Editing a minibinder against the carboxylesterase Culp2

The target, probable carboxylesterase Culp2 from Mycobacterium bovis: GYPGAVAPATAACPDAEVVFARGRFEPPGIGTVGNAFVSALRSKVNKNVGVYAVKYPADNQIDVGANDMSAHIQSMANSCPNTRLVPGGYSLGAAVTDVVLAVPTQMWGFTNPLPPGSDEHIAAVALFGNGSQWVGPITNFSPAYNDRTIELCHGDDPVCHPADPNTWEANWPQHLAGAYVSSGMVNQAADFVAGKLQ

The starting binder, 76 residues long: MAKLSEEKKKEMREIREALKAFRSGKISIQELADELIRRSGRSKSDLSEDFDVEEHPPFLLFIVAVAMDKVGVYAT

Co-folded model of the target and the binder:
């Protein structure tokens, strides 16, 4: 036979992949909420669940995060078309995810919107502490995901809960990543997503 | 945990009041978008010629995100 150049080893495509954007100032990776969510999801499914950490400074550069998430989703749709993608985010990372899933064309520094049909690769969406809830649930703006999105706002979290502005500082602890984990909301999201991955 | 200046607290209240006015129907989607673009520090002239929030409500999500981020809403 012909001894050709060895093709680069490629990992088998996972059954599902969580594509997660962390909150502001969290270190590179998927952050506290993301790690708890992936751990809970893996415990609930008999499937290989991969993880991609959206690469961005996790500061005032939502555009950078949105372009990275979008590029990765497109790359996975091309290289692993049967992989069930689960975009998500916490706090600032939820805002990154909103842009990717809802904004269909270039806008400001978001130059790489998802092409039409990308929703076919997205099995579920998980959003925590999402500030866009002030203008309505994300599914009002991206109806392709109506049947597969969970948005969780913990208690009186002032980022996502319309409340008296004078209570903002007092309620801030309800926004913290640890609060989402300890309240059981991360587990609630994992239950929902596990149901969509069956 | 960063403490917010009195000026930042004022800006947060004003953004919240604009968002509440929109939710209650007191201002239009275009009025909200124009207000939040102004507060975002981004230029309306940097938007594409195809930008039209009244025709494309999803653009509001990006506008809200940038405006809230600018005033420090996500500073945890």
């Amino acid at each position: 036979g012909y001894p050709g150049a060895v093709a680069p080893a490629t990992a088998a495509c996972p059954d599902a992949e969580v594509v997660f954007a962390r909150g502001r100032f969290e270190p590179p990776g998927i952050g506290t909420v993301g790690n708890a969510f992936v751990s809970a999801l893996r415990s609930k499914v008999n499937k290989n669940v991969g993880v991609y950490a959206v690469k961005y400074p996790a500061d005032n550069q939502i555009d950078v995060g949105a372009n990275d998430m979008s590029a990765h989703i497109q790359s996975m749709a091309n290289s692993c078309p049967n992989t069930r993608l689960v975009p998500g985010g916490y706090s600032l990372g939820a805002a990154v995810t909103d842009v990717v899933l809802a904004v269909p064309t270039q806008m400001w520094g978001f130059t790489n919107p998802l092409p039409p049909g990308s929703d076919e690769h997205i099995a579920a969406v998980a959003l925590f502490g999402n500030g866009s809830q002030w203008v309505g649930p994300i599914t009002n703006f991206s109806p392709a995901y109506n049947d597969r999105t969970i948005e969780l706002c913990h208690g009186d979290d002032p980022v996502c809960h319309p409340a008296d502005p004078n209570t903002w500082e007092a309620n801030w602890p309800q926004h913290l990543a640890g609060a989402y984990v300890s309240s059981g909301m991360v587990n609630q999201a994992a239950d929902f997503v596990a149901g969509k991955l069956q | 945990m960063a403490k917010l200046s009195e000026e930042k607290k004022k800006e947060m209240r004003e953004i919240r009041e604009a968002l509440k006015a929109f939710r209650s129907g007191k201002i239009s989607i275009q009025e909200l978008a124009d207000e939040l673009i102004r507060r975002s520090g981004r230029s309306k002239s940097d938007l594409s010629e195809d930008f039209d929030v009244e025709e494309h409500p999803p653009f509001l999500l990006f506008i809200v995100a940038v405006a809230m981020d600018k005033v420090g809403v996500y500073a945890t």

The site on Culp2 combined several hydrophobic patches: one around M107 and W108, another around W134, V135 and F141, and a third around P165, W168 and W172. The target's R24, D63 and E169 offered charged partners. The starting binder met this surface mainly through its first and third helices, with help from its loops. No experiments were involved, and all structures and binding effects described here were computed.

Each step edited the baseline, meaning the best design up to that point, and was compared with it.

1. With D50→S/F59→Q, predicted binding went up. The binder's loop residue D50 had made no lasting contact, whereas serine rested against the target's T105. In the binder's third helix, F59 had lain against the target's V103 and M107; glutamine kept the M107 contact and formed a hydrogen bond to T105. Neutral polar side chains plausibly suited this threonine at the edge of a hydrophobic patch, although the gain could not be assigned to either edit alone. Both were carried forward.

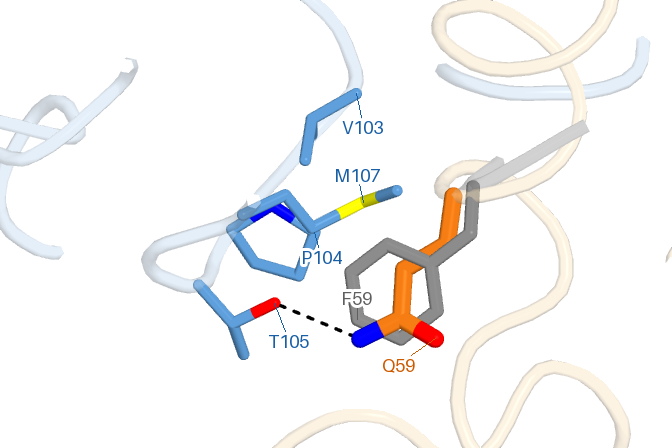
Binder edit F59→Q beside target residues V103, P104, T105 and M107, with the old side chain gray, the new one orange and the target's residues blue. The close-ups each come from a single predicted structure, whose polar contacts are dashed; only those that persist from model to model count as bonds in the text.

2. P58→G was likely an improvement in modelled binding. Near the start of the binder's third helix, proline had pressed against the target's A102 and F141, while glycine only grazed these residues and V103. Elsewhere, the binder's P57, I15 and K9 gained contacts with the target's F141, W134 and P165, respectively. Removing the rigid proline ring may have let the binder settle more comfortably across the site. G58 joined the baseline.

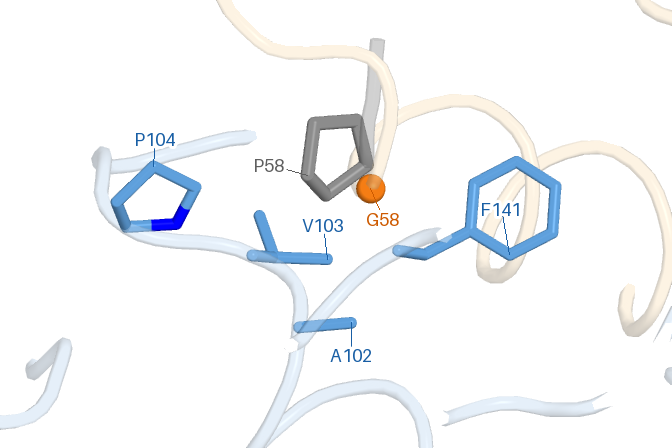
Binder edit P58→G with target residues A102, V103, P104 and F141.

3. After A2→F/R42→G, the complex was predicted to form less readily. Near the binder's N terminus, phenylalanine lay against the target's W168, E169 and W172, which alanine had only brushed. In another binder loop, glycine gave up the salt bridge from R42 to the target's D63, along with its contact with W108. The added aromatic contact was evidently no guarantee of a better design, but this step alone could not show which edit did the harm, or whether it took both. Neither was kept.

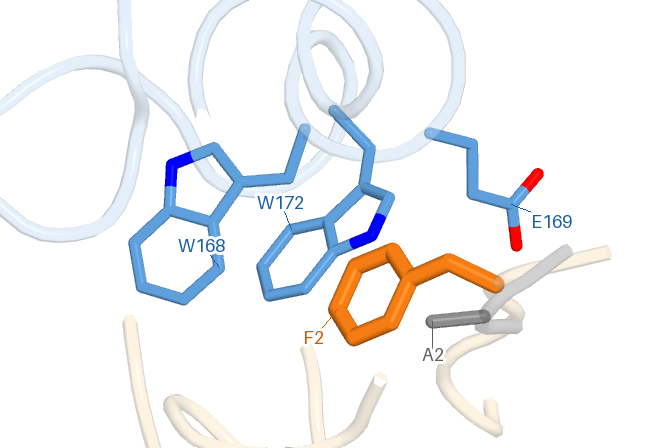
Binder edit A2→F with target residues W168, E169 and W172.

4. With R42→G alone, computed binding stayed put. The position again lost its hold on the target's D63 and W108, while contacts appeared elsewhere, including a hydrogen bond from the binder's S48 to the backbone of the target's Q106. The salt bridge therefore seemed dispensable, which suggested that the previous setback involved the binder's F2, by itself or together with G42. The baseline retained arginine.

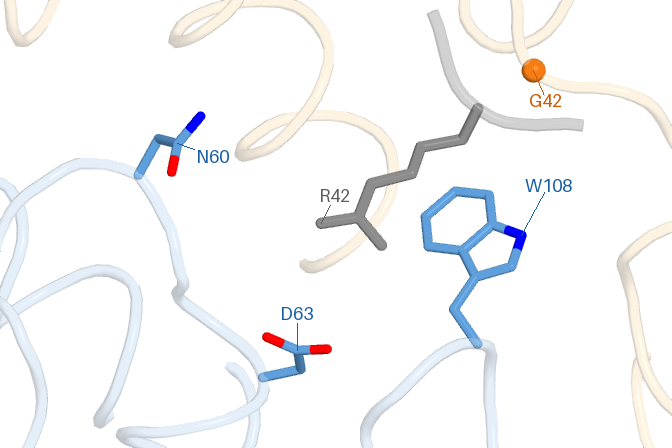
Binder edit R42→G with target residues N60, D63 and W108.

5. S43→K was a wash in the predictions. This binder loop residue formed a hydrogen bond to the target's W108 through its backbone, both before and after the edit. A main-chain bond can survive a change of side chain, which probably explained why a long, charged lysine served as well as a small serine. The edit was not adopted.

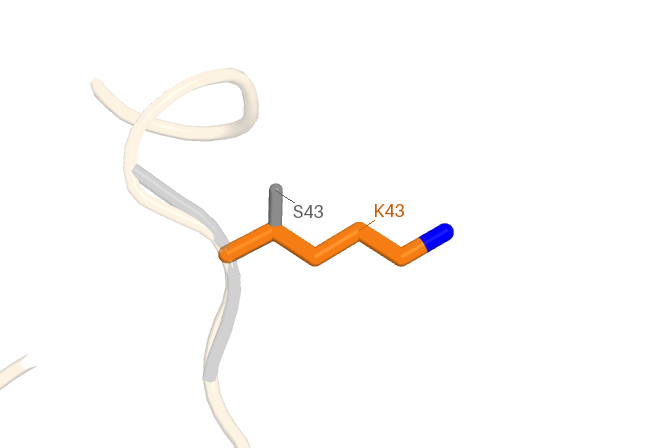
Binder edit S43→K, with no target residue near enough to be drawn.

6. With R42→H in the binder's loop, the complex was expected to form about as readily as before. Histidine preserved the contact with the target's W108 but, being shorter and usually uncharged, did not reproduce the salt bridge to D63. The backbone bond from the binder's S43 to the target's W108 also disappeared. This was further evidence that the charge pair added little overall, and the baseline was unchanged.

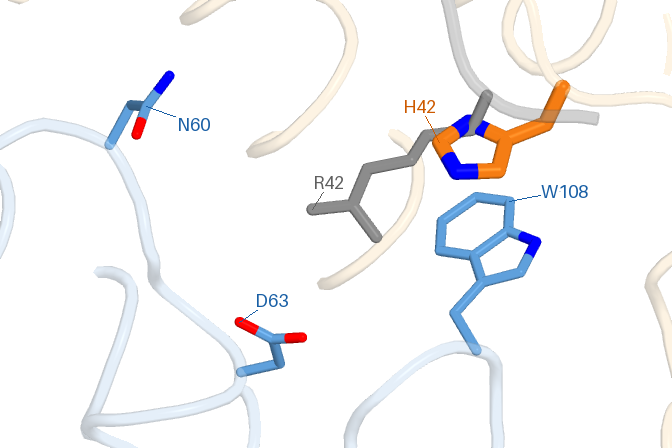
Binder edit R42→H with target residues N60, D63 and W108.

7. K9→T left predicted binding where it was. From the binder's first helix, lysine and threonine each touched the target's P165. A proline ring offers a small nonpolar surface that either the lysine chain or the threonine methyl group can meet, so neither length nor charge appeared necessary here. The baseline kept lysine.

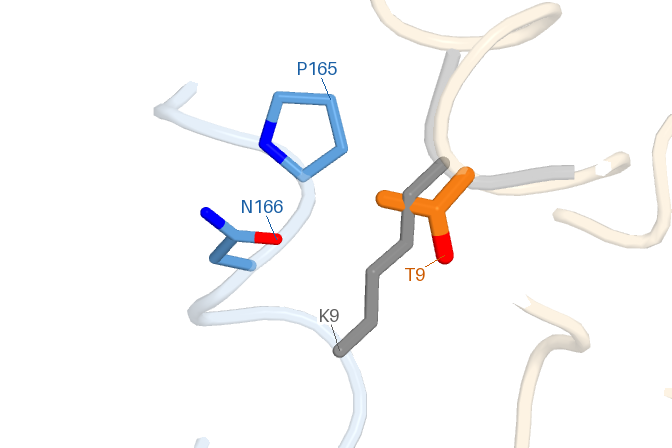
Binder edit K9→T with target residues P165 and N166.

8. Q59→V was likely a setback for computed binding. Valine in the binder's third helix still touched the target's M107, but its side chain could not make the hydrogen bond that glutamine had made to T105. The original phenylalanine had lacked that ability too. The simplest reading was that this position benefited from a polar tip able to reach the threonine, in addition to nonpolar contact. Q59 stayed.

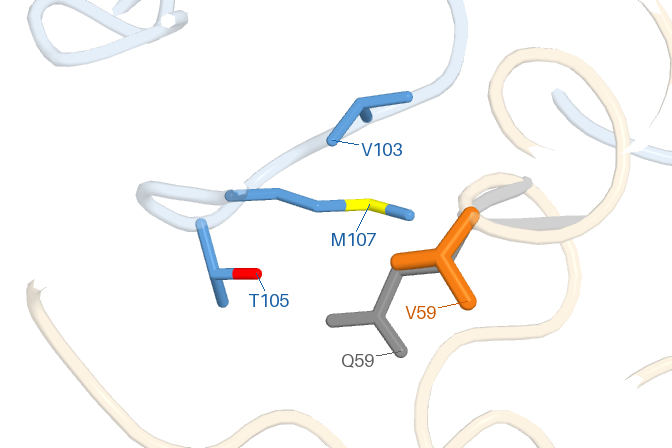
Binder edit Q59→V with target residues V103, T105 and M107.

9. After M68→N, the complex was predicted to form far less readily. Methionine in the binder's third helix had rested against the target's G131 and W134. With asparagine, the binder could not be placed reliably on the target, so there were no trustworthy new contacts to examine. One possibility was that the shorter side chain gave up methionine's packing while leaving its amide out of reach of a partner. The edit was discarded.

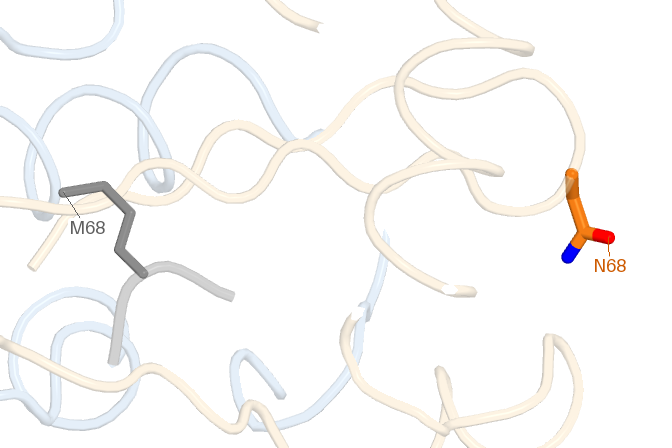
Binder edit M68→N, with the old binder overlaid on the new pose and no target residue near enough to be drawn.

10. With R23→K/R42→K, modelled binding held steady. In the binder's first helix, R23 had formed a hydrogen bond to the backbone of the target's W134, a residue that lysine scarcely reached. At binder position 42, lysine stayed against the target's W108 but lost the salt bridge to D63. Preserving charge thus did not preserve the bonds of arginine's longer, forked side chain, although their loss carried no evident net cost. Neither edit was carried forward.

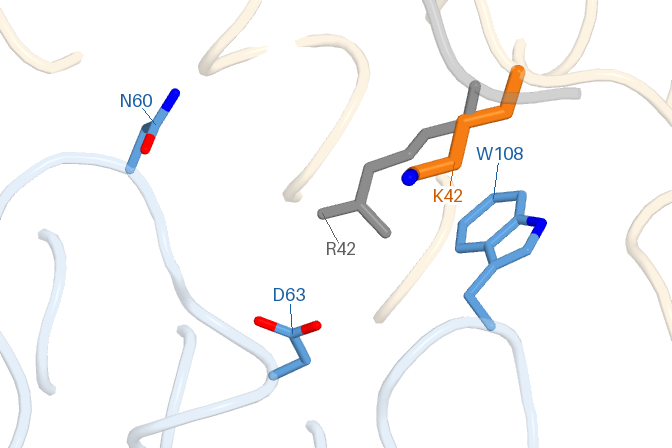
Binder edit R42→K with target residues N60, D63 and W108.

11. M68→Q was predicted to be an improvement. Like methionine, glutamine reached from the binder's third helix to the target's G131, and although it lost the contact with W134, it added a hydrogen bond to the G131 backbone. The binder's V73 also gained a backbone bond to the target's W168. Glutamine carries the same amide as asparagine on a chain one carbon longer, so the contrast with step 9 suggested that polarity paid here only with enough reach. Q68 entered the baseline.

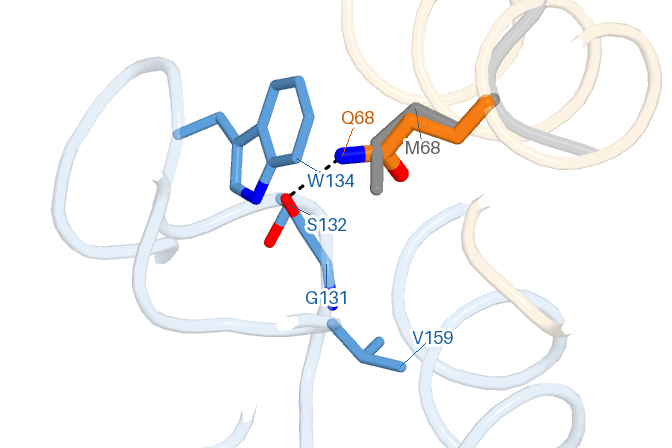
Binder edit M68→Q with target residues G131, S132, W134 and V159.

12. Following R16→M, the complex was expected to assemble about as readily. Methionine in the binder's first helix covered the same target residues as arginine, namely W134, P162, A163 and P165, but lacked the hydrogen bond to the A163 backbone. Arginine had probably been useful mostly for its long carbon chain, which methionine could imitate. R16 remained in the baseline.

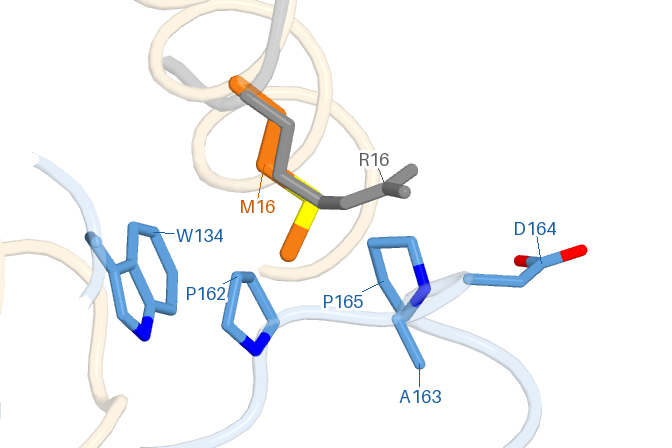
Binder edit R16→M with target residues W134, P162, A163, D164 and P165.

13. With A2→F/F22→W, predicted binding stayed put. At the binder's N-terminal loop, phenylalanine touched the target's W168 and W172, as alanine already did in this baseline. In the binder's first helix, tryptophan reached the target's V135, where F22 had lacked a consistent contact, but the binder's R16 lost its packing against the target's W134 and P165. Gains and losses may have cancelled. The result also cautioned against blaming F2 alone for step 3. Neither edit was kept.

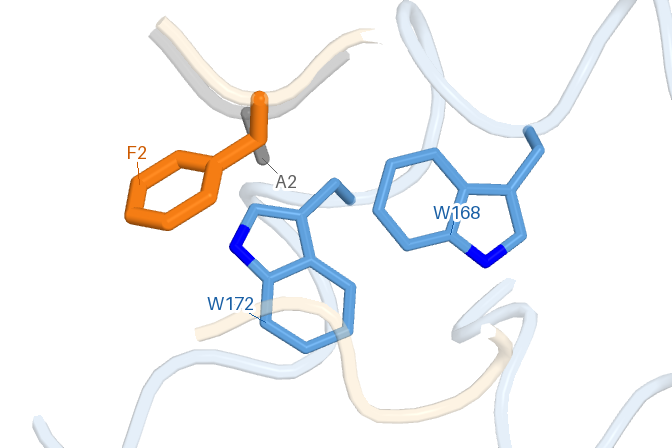
Binder edit A2→F with target residues W168 and W172.

14. F62→L was likely a wash for modelled binding. From the binder's third helix, phenylalanine had spanned the target's I62, D63, V99, M107, W108 and F110. The smaller leucine retained only V99, M107 and W108. Covering this hydrophobic core appeared to be enough, with no strict need for an aromatic ring. The baseline kept F62.

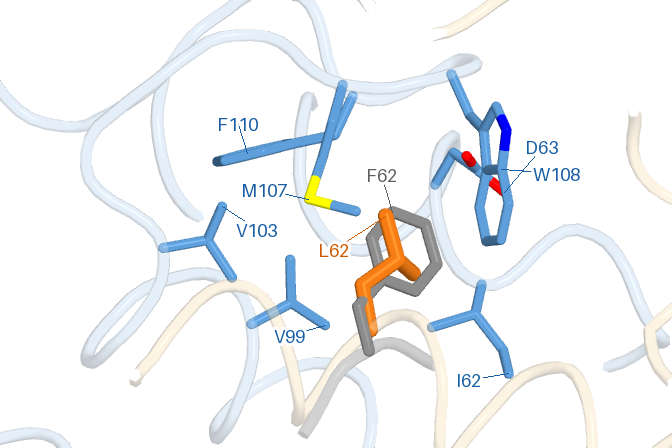
Binder edit F62→L with target residues I62, D63, V99, V103, M107, W108 and F110.

15. With D69→Q, the complex was predicted to form about as readily as the baseline's. Aspartate in the binder's third helix had made a salt bridge with the target's R24. Glutamine instead leaned on the target's N60 and formed hydrogen bonds to the target backbone at D59 and N60. One polar arrangement seemed to have substituted for another, and D69 was retained.

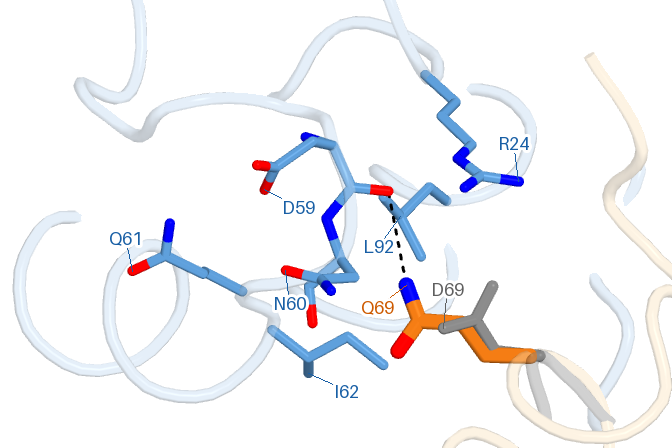
Binder edit D69→Q with target residues R24, D59, N60, Q61, I62 and L92.

The best design overall was the baseline established in step 11, carrying D50→S/P58→G/F59→Q/M68→Q. It was predicted to bind far better than the starting design, and its interface was modelled with confidence.

Its sequence: MAKLSEEKKKEMREIREALKAFRSGKISIQELADELIRRSGRSKSDLSESFDVEEHPGQLLFIVAVAQDKVGVYAT

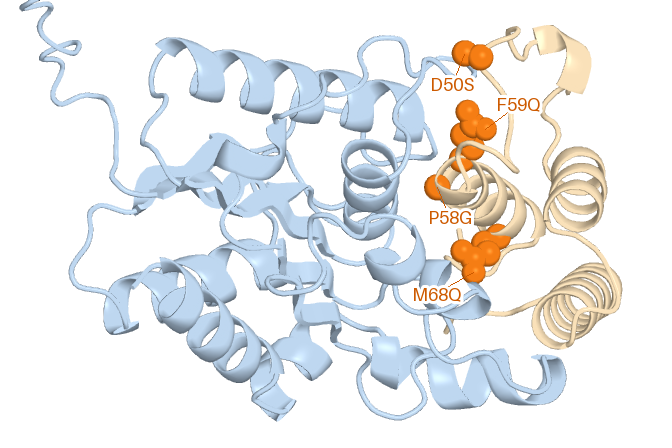
The whole final complex, with the target pale blue, the binder pale orange and the side chains that differ from the start shown as orange spheres.

The predictions favored a binder with a broad hydrophobic face and well-placed neutral polar groups. In the final model, the binder's I37, L47, F62, I63 and V66 gathered around the target's W108, several also meeting M107. The binder's L61 lay against the target's I138 and F141, and its Y74 against the target's S91, L92 and V159. From the first helix, the binder's M12, I15, R16 and L19 covered the target's W134. Most of these positions were never varied, so their importance was inferred from contacts alone. Where they were varied, leucine at 62 and methionine at 16 sufficed.

The clearest predicted preferences lay in the binder's third helix: glycine over proline at 58, glutamine at 59 to bond with the target's T105, and glutamine at 68 to reach the backbone of the target's G131. Serine at binder position 50 accompanied a gain but was never tested alone. Binder positions 9, 23, 42, 43 and 69 tolerated the replacements tried, even when a salt bridge was lost. What the predictions argued against in the binder was valine at 59, phenylalanine at 2 combined with glycine at 42, and, most strongly, the short amide of asparagine at 68.